User: The target is a YlbF family regulator from Bacillota.

Target sequence: MNSIIEKAEELGMAILNSEEYKAFSEAQDKLDANPEAQKLIQAFQNKQSSLHQAHHSGQEIQQEEVDELKDLQKDMLGNEIIKDYVVAKQKTEKLITSVNQVLSRTVGESLGIGGSSGGCSGGCC

Starting minibinder sequence: SSAVQIKYIIYYYFSQNLLLLLFGGSGSLDAVEELLDEAKEAVEDAAEALEDEGYSEEASKDEIEEYYEEMEDEFKDFMKDINDD

Backbone model:
């Protein structure tokens, strides 16, 4: 088996066992199991889309519509299950982004030809 | 009526940030930061437009800025744990 593939598998397992990914997996399960949170997300998404379409078509948005959207957003921002999901998701994505940045810094620099040595002198090439 | 449309525009930007955090992928935090900058610029443009129309500058501008700050504070409280080390 290619040694590089084994290292990639070890990295994948380390991500899966990280505190970040465990928190994300747990938060996702709680969100999926909570019909009130799911209903809030859907209601918010639907209202936002409806008002955006109305505004884009030149309709005047009524104060009552703005208040309803504000109330839905406030309910979502106050929902701990939704908050925990967003926080855990973003922290997991920050972890993965950091891993990708490390890989890009090491492999991309090597592949970018700027890492190849044209500066060896006296036969070190 | 104008104030209502401006409040909708501000709220629209914050609602887009929340949707991006829920459904966005890698780089969503950078996109949220850009949308917050756009929201601030939109508020400033709206305040200038009200000023040009001869509306009470101080009252209108203060009301819009207070609304924006309220929305920004609520959103930042929601996001504060994301940047924890």
């Amino acid at each position: 088996m290619n040694s590089i593939i084994e290292k990639a598998e070890e990295l994948g397992m380390a991500i899966l066992n990280s505190e970040e990914y465990k928190a994300f997996s747990e938060a996702q399960d709680k969100l999926d199991a909570n019909p009130e949170a799911q209903k809030l997300i859907q209601a918010f998404q639907n209202k936002q889309s409806s008002l955006h379409q109305a505004h884009h078509s030149g309709q005047e948005i009524q104060q009552e519509e703005v208040d309803e959207l504000k109330d839905l957003q406030k309910d979502m921002l106050g929902n701990e299950i939704i908050k925990d999901y967003v926080v855990a998701k973003q922290k997991t994505e920050k972890l993965i982004t950091s891993v990708n940045q490390v890989l890009s810094r090491t492999v991309g620099e090597s592949l970018g030809i700027g890492g190849s040595s044209g500066g060896c002198s006296g036969g070190c090439c | 009526s104008s104030a209502v449309q401006i409040k909708y525009i501000i709220y629209y930007y914050f609602s887009q940030n929340l949707l991006l955090l829920l459904f966005g992928g890698s780089g969503s935090l950078d996109a949220v930061e850009e949308l917050l900058d756009e929201a601030k610029e939109a508020v400033e443009d709206a305040a200038e437009a009200l000023e040009d129309e001869g509306y009470s500058e101080e009252a209108s501008k203060d009301e819009i800025e207070e609304y924006y700050e309220e929305m920004e504070d609520e959103f930042k409280d929601f996001m504060k744990d994301i940047n924890d080390d």

All structures and binding outcomes here are computer predictions, not measurements.

The first mutant has arginine in place of binder Ser15 and leucine in place of Phe78. Ser15, in helix 1, touches target Phe44, while Phe78, in helix 3, lies against target Leu77, Lys83 and Val86. Is this likely to harm binding?

Advisor: Yes, it is likely very harmful, and no reliable bound arrangement emerges. Arginine may crowd the interface, or leucine may cover too little surface. The starting design remains the reference for comparison.

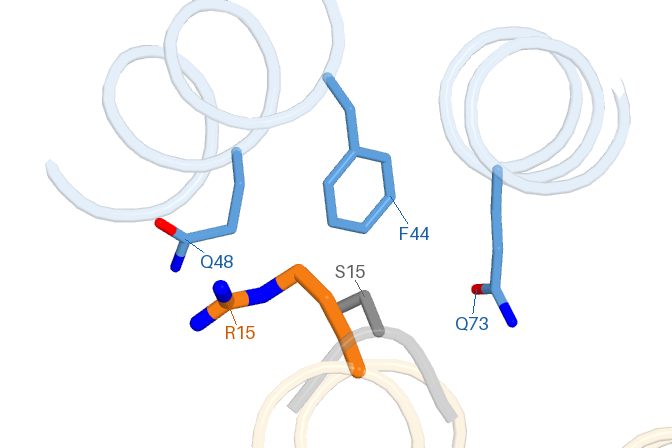
Arginine in place of Ser15 near target Phe44, Gln48 and Gln73, with the old side chain gray, the new one orange and target residues blue. These views use one predicted model apiece and draw its polar contacts as dashes; only those that persist from model to model count as bonds in the text.

User: Next is phenylalanine in place of Leu21 and proline in place of Leu29. Leu21, in helix 1, touches target Val86 and Gln90; Leu29, in helix 2, touches target Gln90 and Lys94. Does this make a better or a worse binder?

Advisor: A much worse one, by prediction, with its placement uncertain. Proline lacks the backbone hydrogen that helices rely on, and phenylalanine may fit poorly where leucine sat. Either could be responsible.

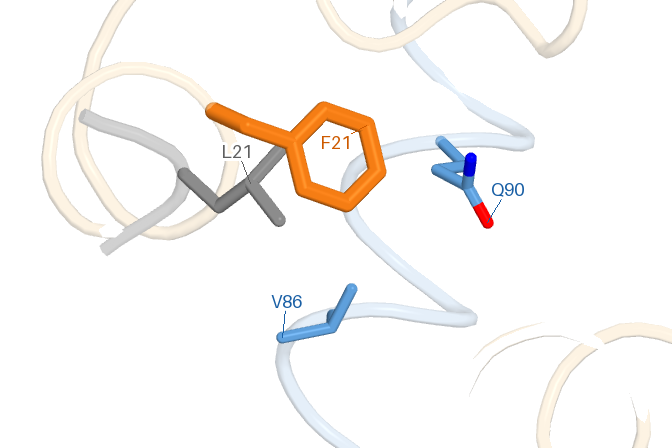
Phenylalanine in place of Leu21, with target Val86 and Gln90.

User: Take serine in place of Leu21 and asparagine in place of Gly24. The backbone of Leu21 hydrogen-bonds to target Gln90, and that of Gly24, in a loop, to target Lys89. Is this mutant predicted to bind more strongly?

Advisor: No, it is predicted to bind far more weakly, and the model cannot position it confidently. Serine gives up nonpolar surface beside target Val86, and the loop may need glycine's flexibility.

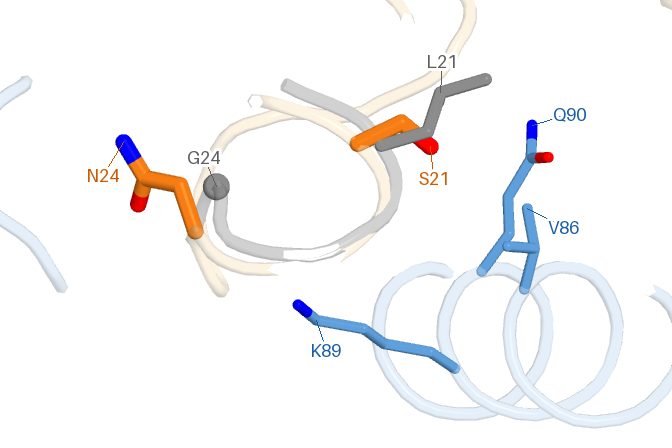
Serine in place of Leu21 and asparagine in place of Gly24, with target Val86, Lys89 and Gln90.

User: What about isoleucine in place of Leu19 and asparagine in place of Leu21? Leu19, in helix 1, rests on target Phe44, Gln45 and Gln48, and Leu21 on target Val86 and Gln90. Are these likely to be harmful?

Advisor: Yes, the predicted loss is large, with no dependable complex. Leu21's size and nonpolar character may matter, although isoleucine's branching close to the backbone could also strain helix 1.

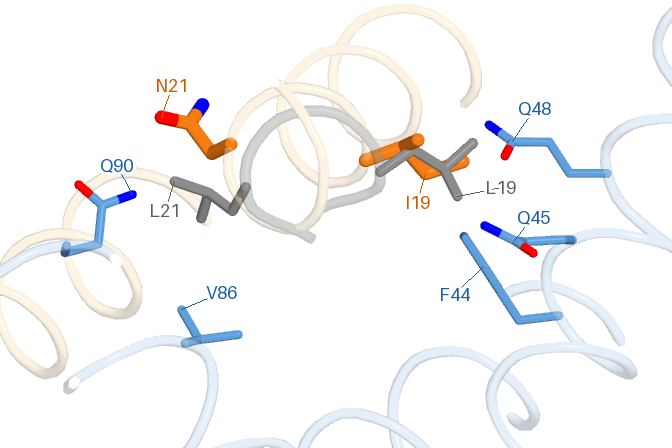
Isoleucine in place of Leu19 and asparagine in place of Leu21, with target Phe44, Gln45, Gln48, Val86 and Gln90.

User: Now aspartate in place of that same Leu19, and tyrosine in place of binder Ile82, which sits in helix 3 against target Val87 and Gln90. Better or worse?

Advisor: Worse, in the prediction, and the binding geometry is unresolved. Aspartate would bring a charge beside target Phe44, while tyrosine may be too bulky next to target Val87.

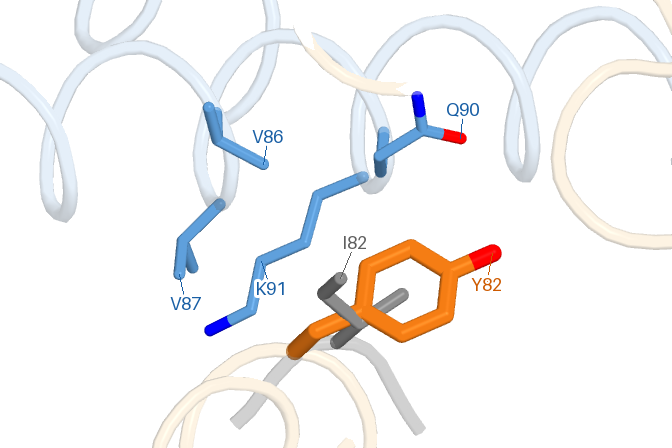
Tyrosine in place of binder Ile82, with target Val86, Val87, Gln90 and Lys91.

User: Consider aspartate in place of Tyr8 and glutamate in place of Leu29. Tyr8, in helix 1, touches target Leu51, His55 and Ile61 and hydrogen-bonds to the target backbone; Leu29 touches target Gln90 and Lys94. Is stronger binding predicted?

Advisor: No, weaker, with no convincing fit. Both mutations add negative charge where uncharged side chains met the target, which may be costly at either site.

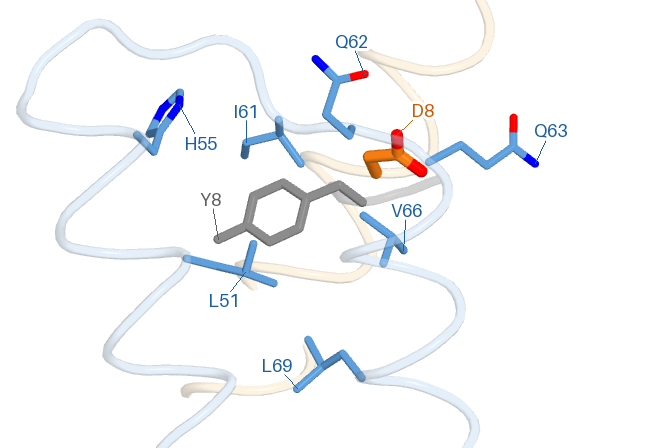
Aspartate in place of Tyr8, with target Leu51, His55, Ile61, Gln63 and Val66.

User: Is histidine in place of Leu29 alone, at that contact with target Gln90 and Lys94, likely to hurt binding?

Advisor: Yes, it is likely harmful, and the model loses confidence in the complex. This mutation stands alone, so Leu29 appears to matter. It may pack better than a polar ring against the carbon stretches of those target side chains, or it may support the binder's fold.

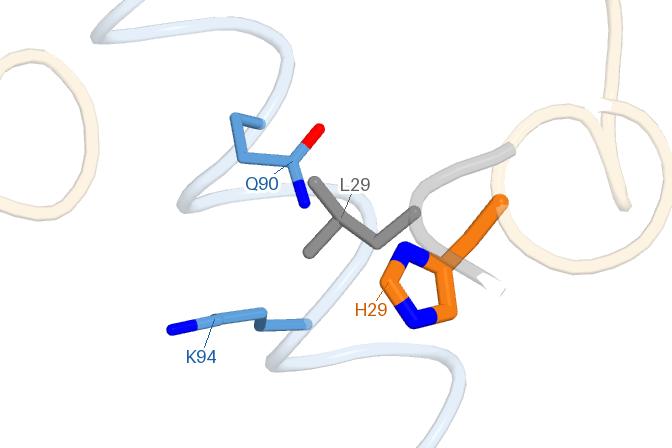
Histidine in place of Leu29, with target Gln90 and Lys94.

User: Does arginine in place of Ser15 by itself, next to target Phe44, give a better or a worse binder?

Advisor: A far worse predicted binder, again without a trustworthy placement. The site probably lacks room for a long, charged side chain. Arginine is enough to account for the first mutant's result, which leaves the effect of leucine at 78 unknown.

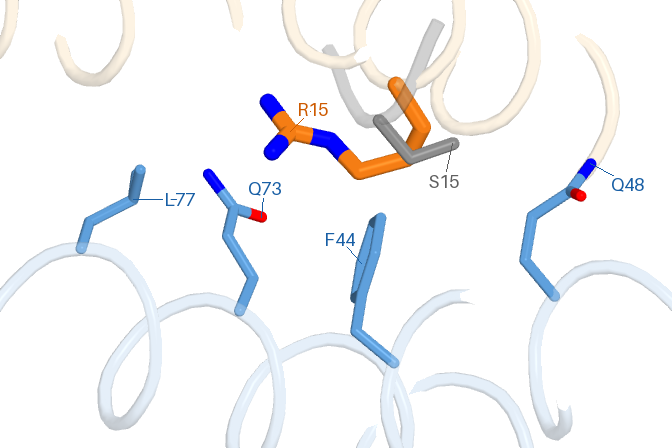
Arginine in place of Ser15, with target Phe44, Gln48, Gln73 and Leu77.

User: Try glutamine in place of Tyr8, whose ring meets target Leu51, His55 and Ile61. Is this predicted to bind more strongly?

Advisor: No, predicted binding is comparable, so the reference stays. Gln8 touches target Ile61 and Val66 and hydrogen-bonds to target Gln63, while binder Tyr12 picks up target Leu51. These contacts seem to offset the lost ring.

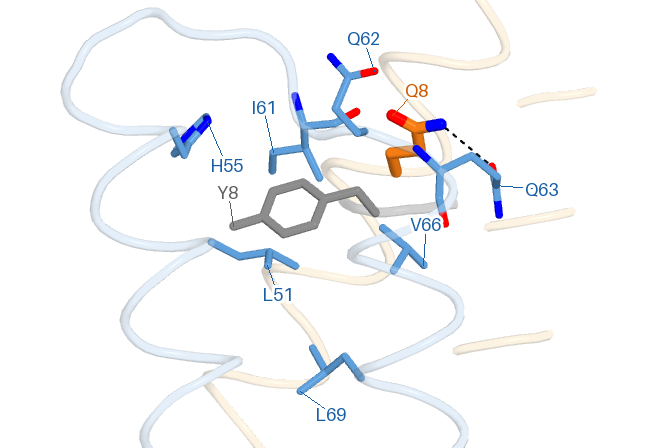
Glutamine in place of Tyr8, with target Leu51, His55, Ile61, Gln63 and Val66.

User: Next come glutamine in place of Leu19 and asparagine in place of Asp85. Leu19 covers target Phe44, Gln45 and Gln48, whereas Asp85, at the binder's tail, has no lasting contact. Is harm likely?

Advisor: No, the pair is likely beneficial, and this mutant becomes the reference. Gln19 only grazes target Phe44 and Gln48, while Asn85 settles against target Val87. Binder Val4 and Lys7 also reach target Val66. Removing a charge may let the tail approach a nonpolar surface, but neither mutation can be credited separately.

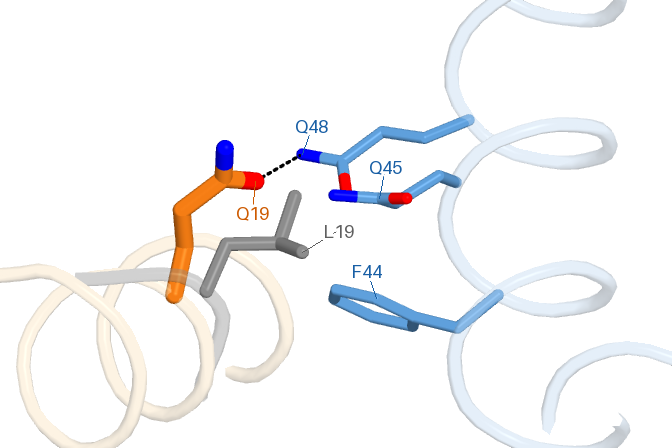
Glutamine in place of Leu19, with target Phe44, Gln45 and Gln48.

User: On this new reference, is tyrosine in place of Phe78, which lies against target Leu77, Lys83 and Val86, better or worse?

Advisor: Worse, as modelled. Tyr78 keeps target Leu77 and Lys83 but loses Val86, and binder Val4 and Lys7 leave target Val66. The added hydroxyl probably suits this largely nonpolar patch poorly and shifts the binder.

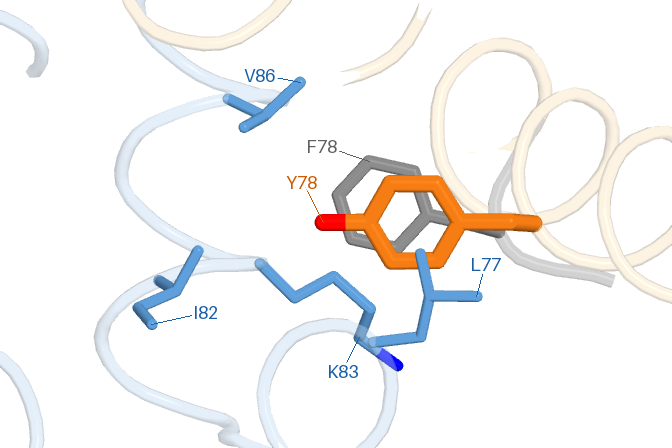
Tyrosine in place of Phe78, with target Leu77, Ile82, Lys83 and Val86.

User: Now aspartate in place of Phe14 and glutamine in place of Glu70. Phe14, in helix 1, just brushes target Gln73; Glu70, in helix 3, forms a salt bridge with target Lys70. Is binding predicted to strengthen?

Advisor: No, it is predicted to weaken sharply, with no settled arrangement. Glutamine cannot keep the charge pairing, and exchanging an aromatic ring for aspartate may destabilize the binder itself.

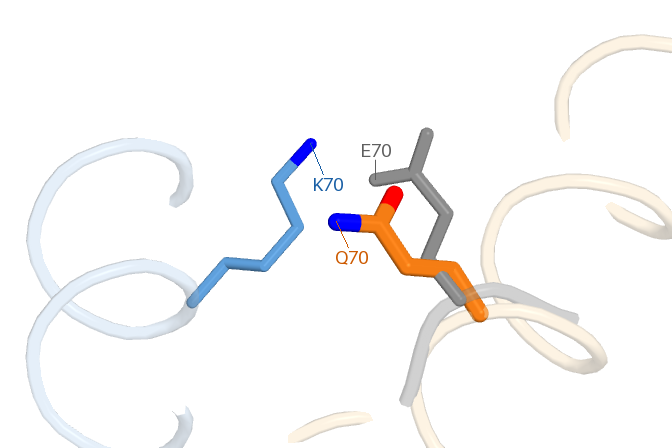
Glutamine in place of binder Glu70, laid onto the reference's pose, with target Lys70.

User: Take leucine in place of Gln5 and phenylalanine in place of Tyr11, both in helix 1. Gln5 skims target His55 and Ile61, and Tyr11 rests on target Leu69. Are these likely to be harmful?

Advisor: Yes, very harmful in the prediction, and the binder's position is uncertain. Both remove polar groups. Tyr11 hydrogen-bonded to the target in the starting design, so its hydroxyl may matter, but the reference's contacts do not explain so large a loss.

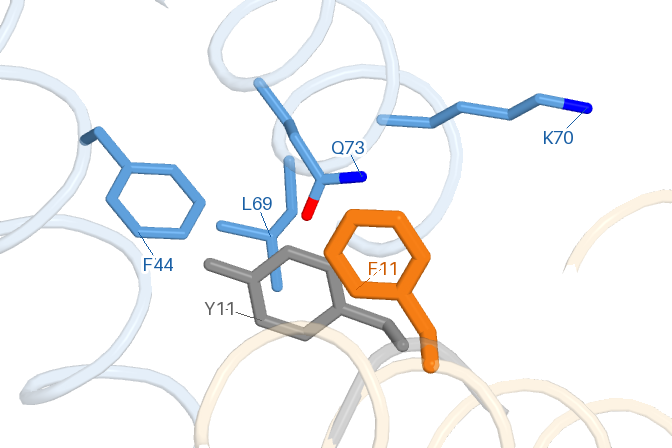
Phenylalanine in place of Tyr11, with target Phe44, Leu69, Lys70 and Gln73.

User: What about tryptophan in place of Leu18 and glutamine in place of Asn85? Leu18, in helix 1, meets target Phe44 and Met76, and Asn85 meets target Val87. Better or worse?

Advisor: Much worse, by prediction, with no credible docking. Tryptophan may overfill the nonpolar space that leucine occupies, though the longer side chain at the tail could contribute.

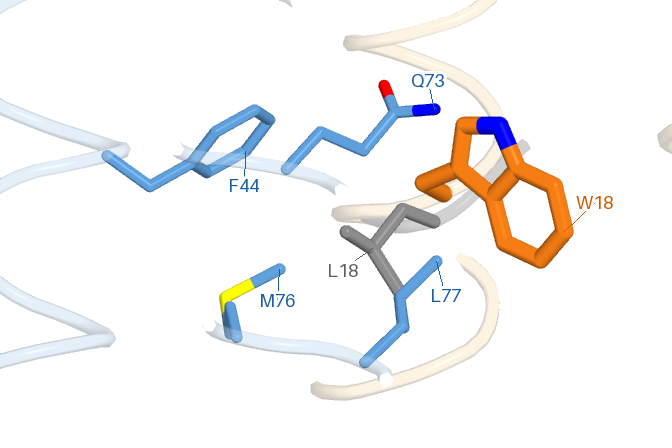
Tryptophan in place of Leu18, with target Phe44, Gln73, Met76 and Leu77.

User: Consider methionine in place of Phe75 and valine in place of Ile82, both in binder helix 3. Phe75 touches target Leu77, and Ile82 touches target Val86 and Gln90. Is this mutant predicted to bind more strongly?

Advisor: Yes, it is, and it becomes the reference. Met75 keeps target Leu77, and Val82 adds target Val87 to the existing contacts. Binder Leu18 trades target Met76 for Gln73 and Leu77. Slimmer nonpolar side chains may let the helices seat more closely, though each mutation's share is unknown.

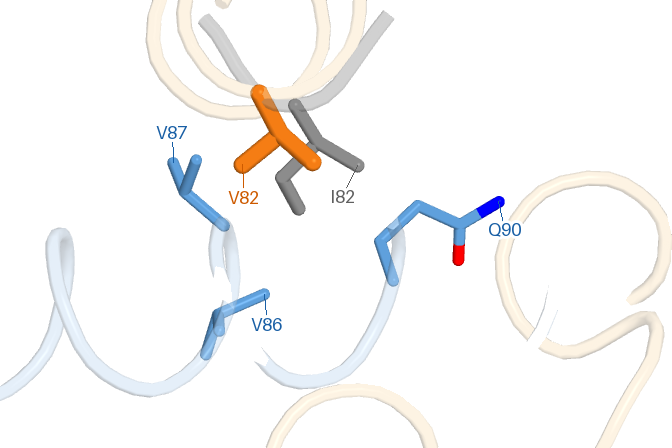
Valine in place of binder Ile82, with target Val86, Val87 and Gln90.

User: Next, glutamate in place of Tyr11, which sits on target Leu69, and lysine in place of Leu21, which sits on target Val86. Is that likely to damage binding?

Advisor: Yes, the predicted damage is large. Glu11 lies against target Lys70 instead, and Lys21 makes only glancing contact with target Val86, Lys89 and Gln90. Charged side chains probably substitute poorly at these nonpolar contacts, even with an opposite charge near the glutamate.

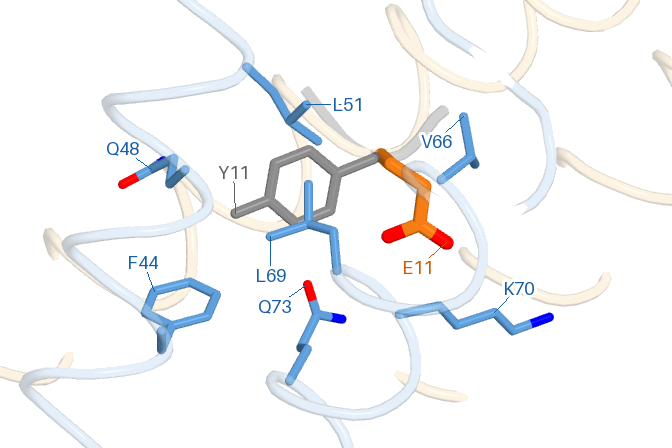
Glutamate in place of Tyr11, with target Leu51, Val66, Leu69, Lys70 and Gln73.

User: Try phenylalanine in place of Val4 and lysine in place of Phe14. Val4, early in helix 1, touches target Gln62, Gln63 and Val66, and Phe14 now lies against target Gln73. Better or worse?

Advisor: Far worse, as modelled, and no confident complex forms. A ring at 4 may crowd the target's loop, while lysine at 14 removes aromatic packing. The two effects cannot be separated.

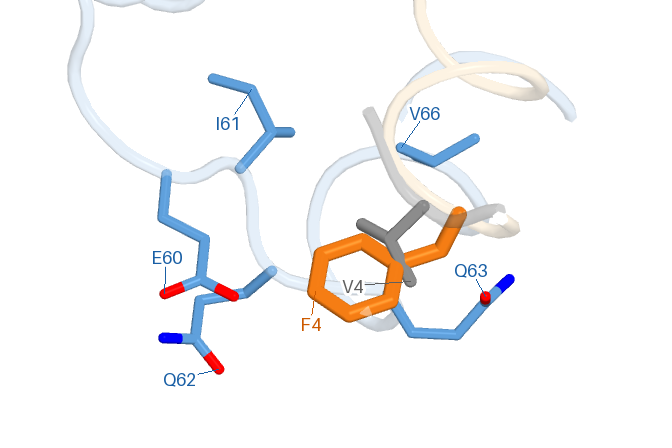
Phenylalanine in place of Val4, with target Glu60, Ile61, Gln62, Gln63 and Val66.

User: Now arginine in place of Lys7, a helix 1 residue that hydrogen-bonds to target Gln63 and touches target Val66. Is stronger binding predicted?

Advisor: Yes, much stronger, making this the reference. Arg7 hydrogen-bonds to the backbone of target Ile61 and lies along target Ile61, Gln62, Gln63 and Val66. Binder Ile10 gains target Val66, and Tyr11 bonds to the backbone of target Lys47. Both residues at 7 are positive, so arginine's reach and broad, hydrogen-donating tip probably explain the gain.

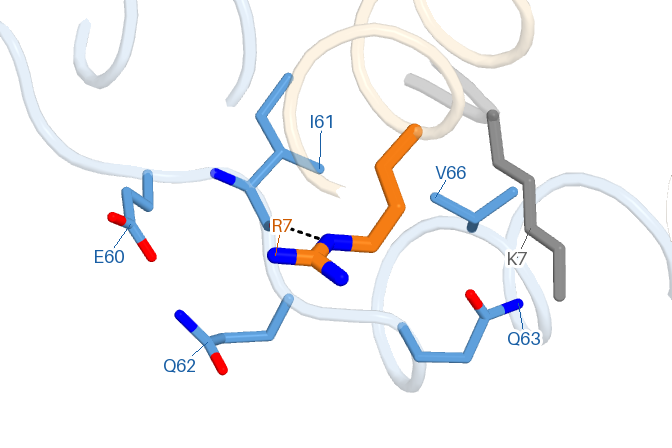
Arginine in place of Lys7, with target Glu60, Ile61, Gln62, Gln63 and Val66.

User: Take leucine in place of Ser15 and asparagine in place of Leu29. Ser15 now lightly contacts target Phe44, Gln48, Leu51 and Leu69, and Leu29 touches target Gln90. Is this likely to be harmful?

Advisor: Yes, likely very harmful, with the placement unresolved. Either mutation could be responsible, since the result fits both limited room at 15 and a preference for leucine at 29.

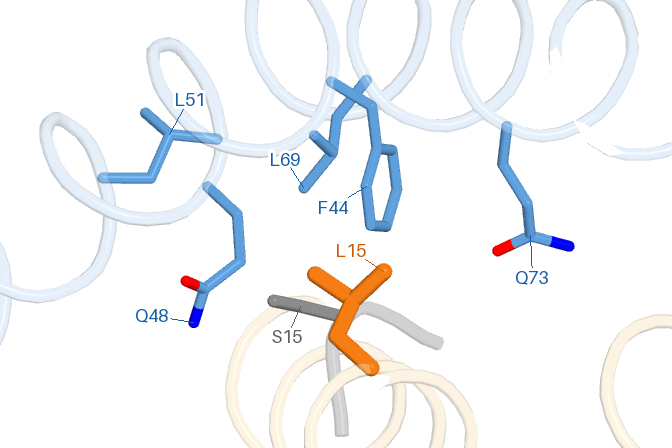
Leucine in place of Ser15, with target Phe44, Gln48, Leu51, Leu69 and Gln73.

User: Which design is best overall, and what does this target want from a binder?

Advisor: The best carries Arg7, Gln19, Met75, Val82 and Asn85. It is predicted to bind far better than the starting design, with a confidently modelled interface.

Its sequence is: SSAVQIRYIIYYYFSQNLQLLLFGGSGSLDAVEELLDEAKEAVEDAAEALEDEGYSEEASKDEIEEYYEEMEDEMKDFMKDVNDN

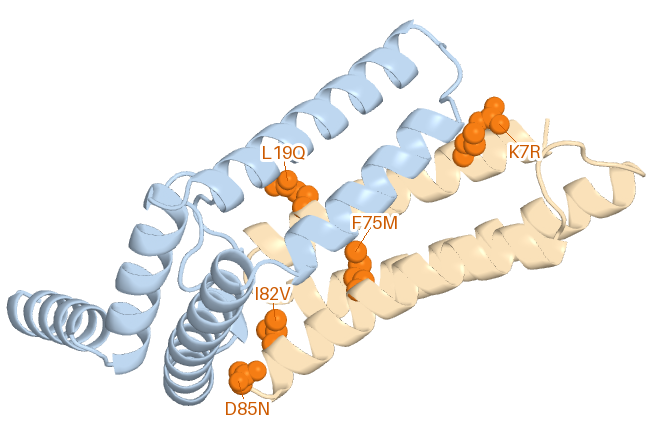
The whole final complex, with the target pale blue, the binder pale orange and side chains that differ from the start as orange spheres.

The predictions favor a nonpolar center, with binder Leu18, Leu22 and Phe23 covering target Ile41, Phe44, Met76 and Leu77. Binder Phe78 and Val82 continue this packing across target Leu77, Val86 and Val87, and Leu29 rests on target Gln90.

Toward the start of helix 1, they favor arginine at 7 to grip the target loop around Ile61, the clearest gain from a single mutation. Binder Tyr11 lies against target Leu51, Val66 and Leu69 and bonds to the target backbone, while position 8 accepts tyrosine or glutamine. Polar partners complete the interface: binder Gln19 with target Gln48, binder Glu70 with target Lys70, and binder Asp81 with target Lys83.

The predictions argue against arginine at 15, where a small residue seems preferable, histidine at 29 and tyrosine at 78. Evidence from paired mutations is less certain, but it favors keeping Tyr11, Phe14 and Leu21, avoiding bulky rings at 4, 18 and 82, and keeping new charges away from nonpolar contacts.